The target is RraB from Rheinheimera baltica, a protein inhibitor of ribonuclease E, and the binder is a nanobody of 125 residues.

Target sequence: QYGSGCETNPRTRRSAPRGESLCLCSLMISSKIDRLANSGIDISGFHELEFEFYVVGKAKLPSLAAEFYHPDNSMRVSTQKHPNGFGYSFRLRIDGILQEKDIAKTLVWLNNVANEHSVILENWRVVQKT

Starting nanobody: QVQLQESGGGLVQPGGSLRLSCAASGLTSDRYVIGWFRQAPGKEREFVAMILLLYGDTDYADSVKGRFTISRDNGKNTVYLQMDSLKPEDTAVYYCAAVEVRILNVDGLPGEVSWGQGTQVTVSS

This is the structural model for those sequences.
């Protein structure tokens, strides 16, 4: 499903479900981690990560939020209008480490959720302290 | 390069109907949102309606919900705005707009919104 270089997902070549194919490659994730390190982030530590979904249709927001409900607040969600003027940005914050393998596993999981709810996994980032 | 060509504007009496069209070219994927904004003289441009081409999902401004319907032509990248029960406050220049929503935006840069030229809708007795 991922590796060096950006490869197409083999599952999509056979008329896969309507969900978006995710092009995950180690170079994309490693490059982003390298850019974070160059900006001064201590990549050896535990971080608050934020994953952003693009949502069209207000009715999807409660069902998407329900995917991430957990009583221990390990998964924190918020919603705002999208800056492009269309739709909503649904954001998920979870704690994690900045290792390629762990980030890749999270992205696969979240993209599967995105496909199930007909939304788009648009971005991820580290939430930095002010 | 995305190009948008609007048509269908005009003068109509209150309670009347118009259908706007937006022909889009240069779309590189099915992950575009296409929609409509409008701007009345002296007012800020406001959102009207949108459709995400990938899934077909739509959304509307509260002020037009139930009166306007956004749709698309099957197999083509033409988006329509059916405007029913028009009111004088719907008078504006209507702009088609499009933006690509990218999966895991590699550069972190937001997609640029492409705009049409605008088409005038005037609702007057």

The site centres on strand residues Y54 and I120 to E122 and loop residues V56 and F86 of the target, with charged E20 and K60 nearby. The nanobody covers it mainly with its CDR loops. Numbering is sequential along each chain, with no antibody scheme, and mutations are always in the binder. All structures and outcomes here are model predictions, not experimental measurements.

## Step 1: R31I

R31I is predicted to be neutral. In CDR1, arginine forms a salt bridge with target E20 and rests against target I120, whereas isoleucine only grazes I120. Losing the charge pair has no apparent cost, which suggests it contributes little here. The starting design remains the running best.

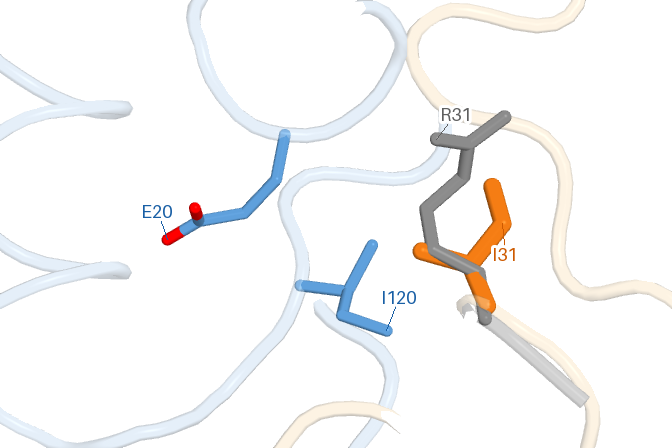
R31I near target E20 and I120, with the old side chain gray, the new one orange and target residues blue, as in all close-ups. In every panel, a dashed line is a polar contact in that particular model; the text follows the consensus of the predictions, so the two can differ.

## Step 2: V106L

With V106L in CDR3, predicted affinity is essentially unchanged. Both residues touch target M28 and hydrogen bond through their backbone to target R35. The extra carbon finds no new partner, and valine stays.

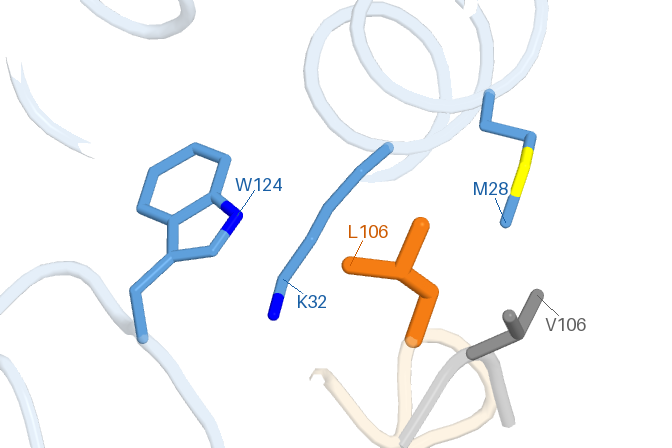
V106L beside target M28, K32 and W124.

## Step 3: G35S and D57Y

Together, G35S and D57Y are predicted to be strongly deleterious. Serine at CDR1 position 35 presses against target F86, which glycine only brushed. Tyrosine at CDR2 position 57 still touches target K60 but cannot keep aspartate's salt bridge. Crowding at F86 or a poor fit for the tyrosine could be responsible, and neither mutation is kept.

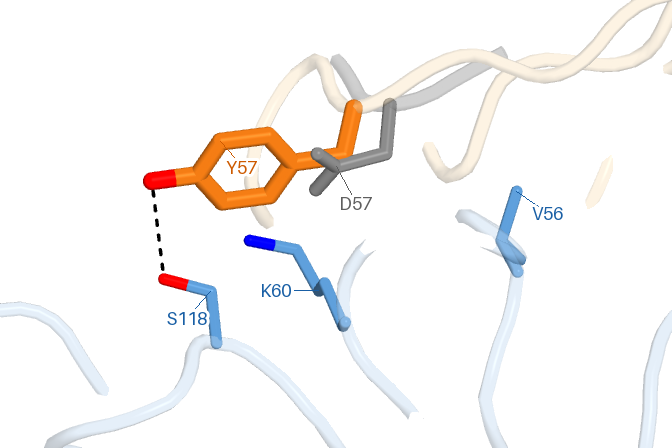
D57Y near target V56, K60 and S118.

## Step 4: D57G

D57G is predicted to have no real effect. Glycine gives up the salt bridge to target K60 and makes only fleeting contact with K60 and V56. The running best is unchanged, but the result helps with step 3: losing this salt bridge is unlikely, by itself, to explain that large drop.

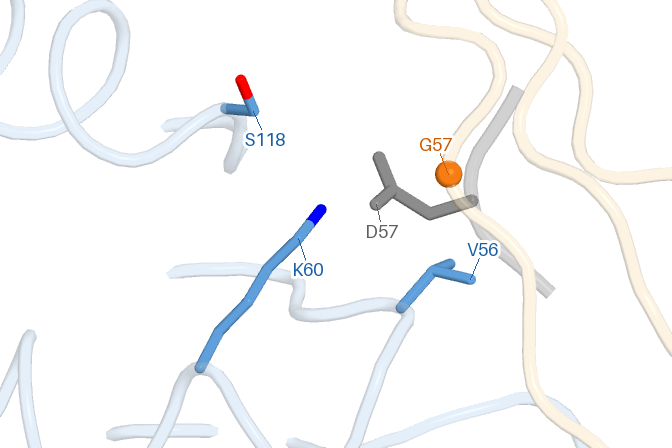
D57G with target V56, K60 and S118.

## Step 5: M50W and Y55N

Predicted affinity falls with the CDR2 pair M50W and Y55N. Tryptophan keeps methionine's contacts with target V56, F86 and G87 and adds G85. Asparagine trades tyrosine's packing against target S118 and V119 for a hydrogen bond to the S118 backbone, and binder V101 loses target E122. The rigid indole may fit poorly, or the ring at 55 may be missed. Both mutations are dropped.

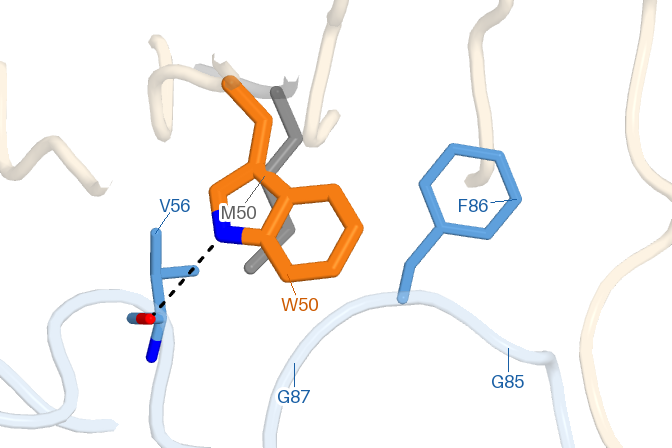
M50W against target V56, G85, F86 and G87.

## Step 6: D57E

D57E is predicted to be beneficial. Glutamate keeps the salt bridge and packing with target K60, and its extra methylene lets it reach S118. Elsewhere, binder V33 gains target V56 while binder V101 loses target E122. Since the charge is the same, better reach and fit are the likelier explanation. This becomes the running best.

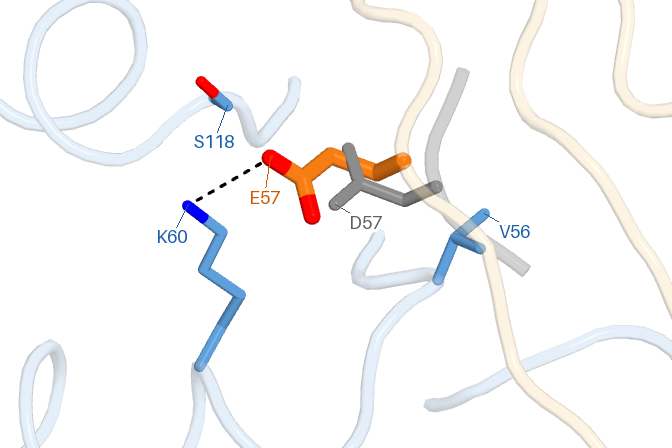
D57E among target V56, K60 and S118.

## Step 7: G56D and I103L

Predicted affinity rises with G56D and I103L. In CDR2, glycine had no steady partner, and aspartate now forms a salt bridge with target R18. In CDR3, isoleucine only skimmed the surface, while leucine, branching farther from the backbone, settles against target E20, L22 and L121. Binder L54 also gains contact with target I120. Either mutation could account for the gain, and both join the running best.

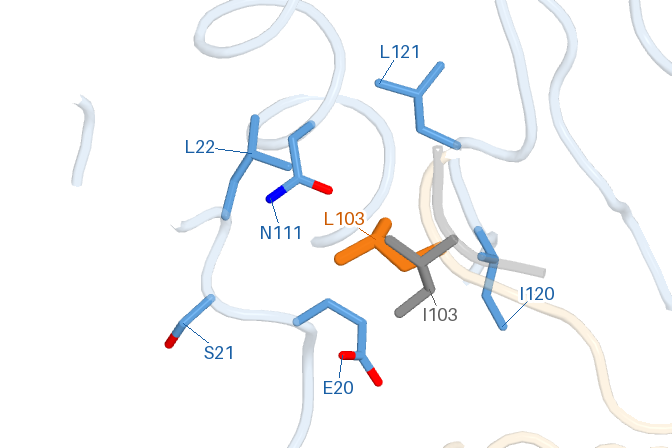
I103L with target E20, S21, L22, N111, I120 and L121.

## Step 8: L27N and D59N

The combination of L27N and D59N is predicted to be deleterious. CDR1 position 27 has no steady target contact either way. In CDR2, D59 lies against target K58 and hydrogen bonds to its backbone, whereas asparagine bonds to the V56 backbone and touches V56 and G57. Binder V33 loses target V56, though CDR3 gains contacts. Removing a negative charge near a lysine may hurt, but an indirect effect of L27N is also possible. Neither is retained.

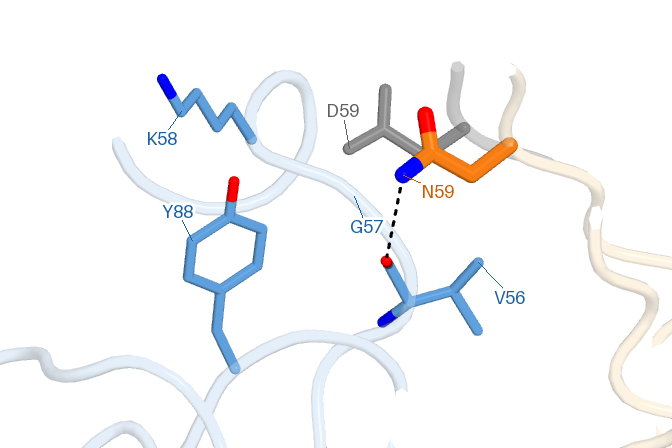
D59N near target V56, G57, K58 and Y88.

## Step 9: L52I and D59W

With L52I and D59W, both in CDR2, predicted affinity falls sharply. Previously, L52 sat against target V56 and I120, and D59 against K58. The mutant cannot be placed on the target with confidence, so there are no new contacts to interpret. Tryptophan's bulk is a plausible problem, as is isoleucine's different branching. The step 7 design stands.

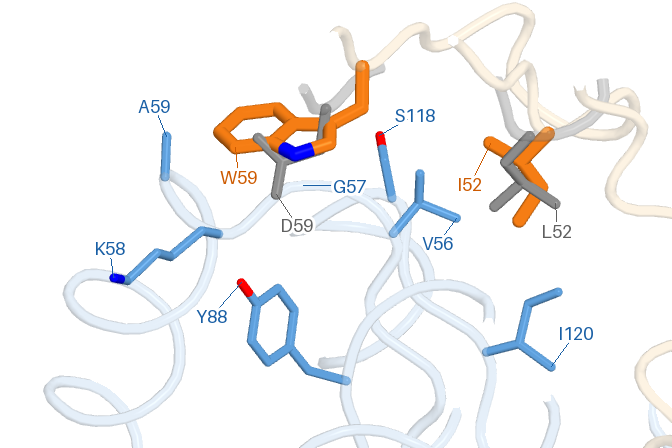
D59W and L52I with target V56, G57, K58, A59, Y88, S118 and I120.

## Step 10: L27V and V101P

L27V with V101P is predicted to be neutral. Position 27 still has no steady contact. In CDR3, proline keeps valine's contacts with target Y54 and I120 and adds E122. Neighbouring binder R102 gains a salt bridge to target E52 and a backbone hydrogen bond to E122. However, binder R31 and L103 lose packing against target E20, and L103 also leaves L22. Gains and losses may cancel, and the pair is not adopted.

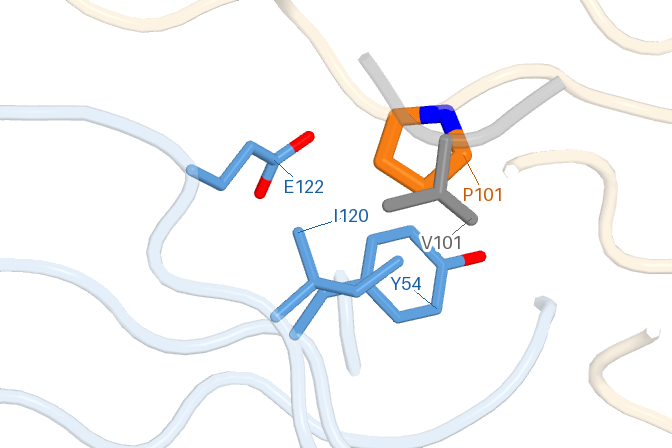
V101P beside target Y54, I120 and E122.

## Step 11: Y55F, L104F and N105A

Y55F, L104F and N105A together are predicted to be beneficial. F55 gives up tyrosine's hydrogen bonds to target N115 and R18, but lies against R18 as well as G19, S118 and V119.

In CDR3, F104 loses leucine's contact with target L107 and its backbone bond to L121. It keeps the backbone bond to E122 and spreads over L22 and L121 through W124. At 105, the backbone hydrogen bond moves from target E122 to N123. Binder V99, V101 and V113 also gain contacts. Broader packing may outweigh the lost hydrogen bonds, though no single mutation can be credited. All three enter the running best.

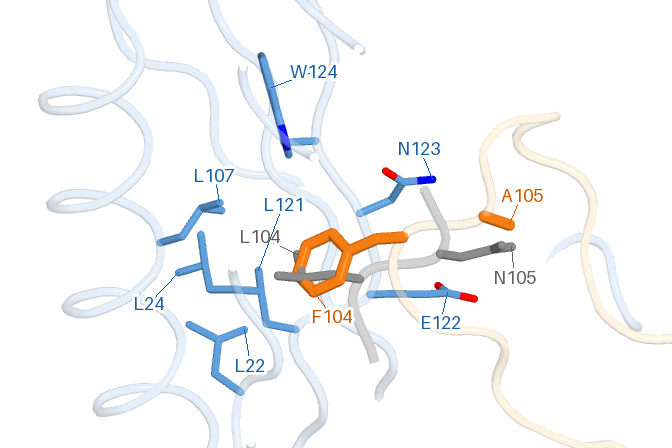
L104F and N105A with target L22, L24, L107, L121, E122, N123 and W124.

## Step 12: F55Y, V99F and L103M

Predicted affinity falls when F55Y, V99F and L103M are combined. Tyrosine regains the hydrogen bond to target N115 and adds one to the V119 backbone, but leaves R18 and G19. In CDR3, F99 adds target Y54 and H82 to valine's N84 and F86, and M103 shifts from target E20 to L22 and I120. Binder R31 loses its E20 salt bridge, although step 1 suggests that alone matters little. The contacts identify no clear cause, and the set is discarded.

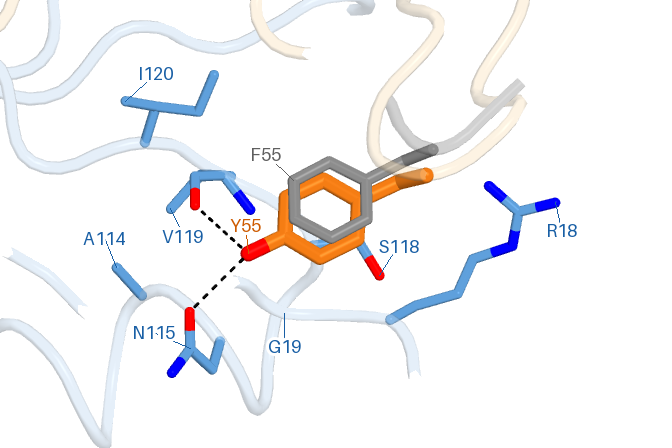
F55Y near target R18, G19, A114, N115, S118, V119 and I120.

## Step 13: E57V

E57V leaves predicted affinity about level. Valine loses the target K60 salt bridge and the S118 contact, but touches V56 and K60, while binder D59 gains a hydrogen bond to the target K58 backbone. These contacts may compensate. As in step 4, a charge at 57 appears optional, though glutamate stays in the running best.

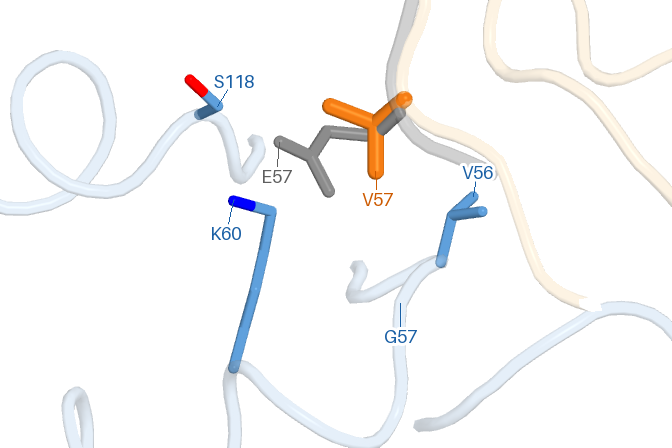
E57V with target V56, G57, K60 and S118.

## Step 14: E57A, F104L and A105S

The trio E57A, F104L and A105S is predicted to be deleterious. Alanine touches target V56 in place of K60 and S118. Leucine recovers target L107 and the backbone bond to L121 but no longer covers E122 to W124, and serine's backbone bonds to E122 instead of N123. Because position 57 tolerates glycine and valine, the CDR3 mutations are the likelier cause. None is carried forward.

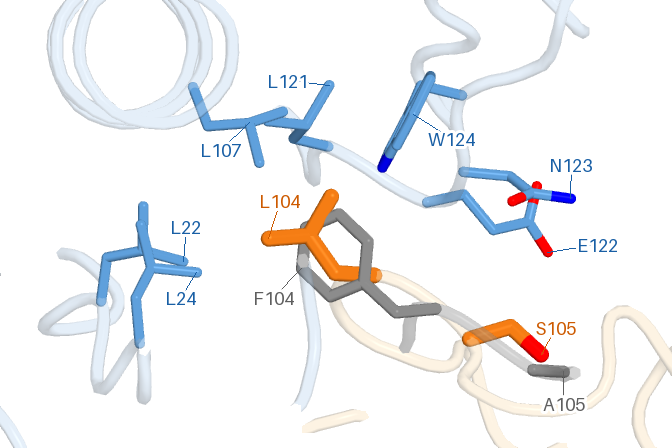
F104L and A105S with target L22, L24, L107, L121, E122, N123 and W124.

## Step 15: V33Y, L54I and L103E

Predicted affinity falls steeply with V33Y, L54I and L103E. In the running best, CDR1's V33 touches target Y54, V56 and F86, CDR2's L54 lies against target G19, E20 and I120, and L103 meets target E20. No reliable binding arrangement emerges for the mutant, so any explanation is tentative. Tyrosine may be too large, and glutamate could be repelled by E20. All three are set aside.

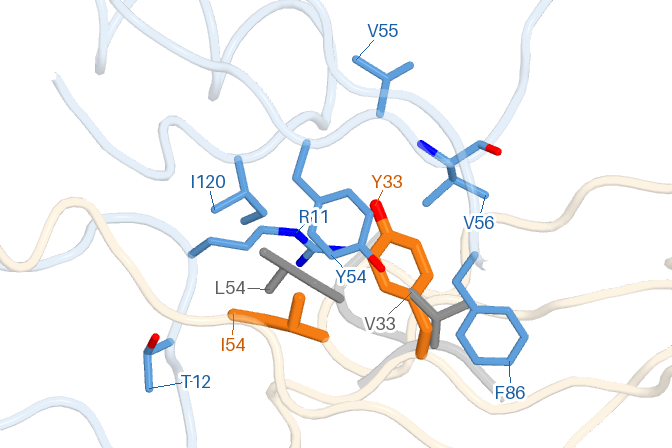
V33Y and L54I with target R11, T12, Y54, V55, V56, F86 and I120.

## Step 16: R31H, V33Y and L52Y

R31H, V33Y and L52Y are predicted to be highly deleterious as a set, and the nanobody shifts on the target. H31 loses arginine's hold on target E20. Y33 leaves target Y54 and F86, touching V56 and I120 instead, while Y52 keeps I120 but loses V56. Two large rings may overfill space that suited valine and leucine. V33Y appears in both this drop and the previous one, but is never tested alone. The running best is unchanged.

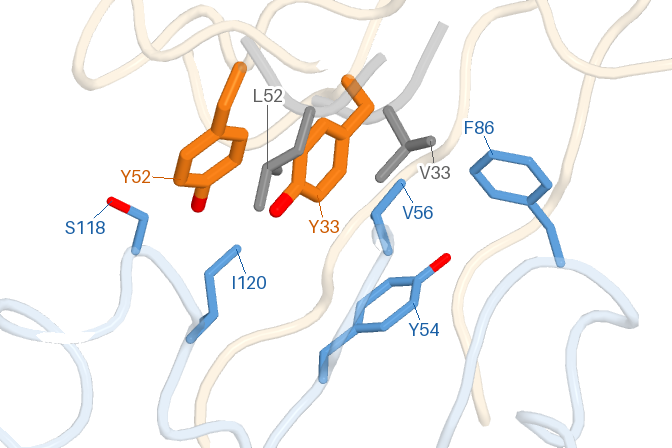
V33Y and L52Y near target Y54, V56, F86, S118 and I120.

## The final design and the target's preferences

The best design overall comes from step 11 and carries Y55F, G56D, D57E, I103L, L104F and N105A. Its predicted affinity is far higher than the starting design's, and its interface is modelled with confidence.

Final nanobody: QVQLQESGGGLVQPGGSLRLSCAASGLTSDRYVIGWFRQAPGKEREFVAMILLLFDETDYADSVKGRFTISRDNGKNTVYLQMDSLKPEDTAVYYCAAVEVRLFAVDGLPGEVSWGQGTQVTVSS

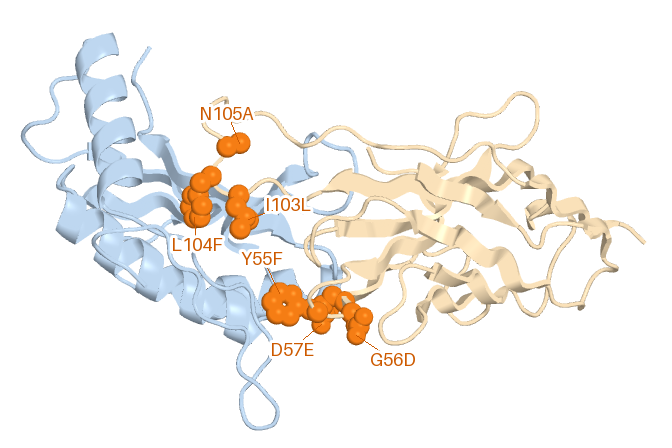
The final complex, with the target pale blue, the binder pale orange and side chains that differ from the start as orange spheres.

The predictions favor a close-fitting hydrophobic centre, with binder V33, F37, M50, L52, A97, V99 and V101 covering target Y54, V56, F86 and I120. In CDR3, they favor leucine at 103, phenylalanine at 104 and alanine at 105, with the ring lying along target L121 to W124 and the backbone hydrogen bonding to that stretch.

In CDR2, the favored design has L54 against target E20 and I120, phenylalanine at 55 across R18, G19, S118 and V119, and aspartates at 56 and 59 beside R18 and K58. Glutamate is preferred to aspartate at 57, yet valine does about as well, and the salt bridges from 31 and 57 each look dispensable.

The predictions discourage new aromatic bulk at binder positions 33, 50, 52, 57, 59 and 99, and an acid at 103 facing target E20. These warnings, like most of the favored substitutions, come from combined mutations, so they are less certain for any one position.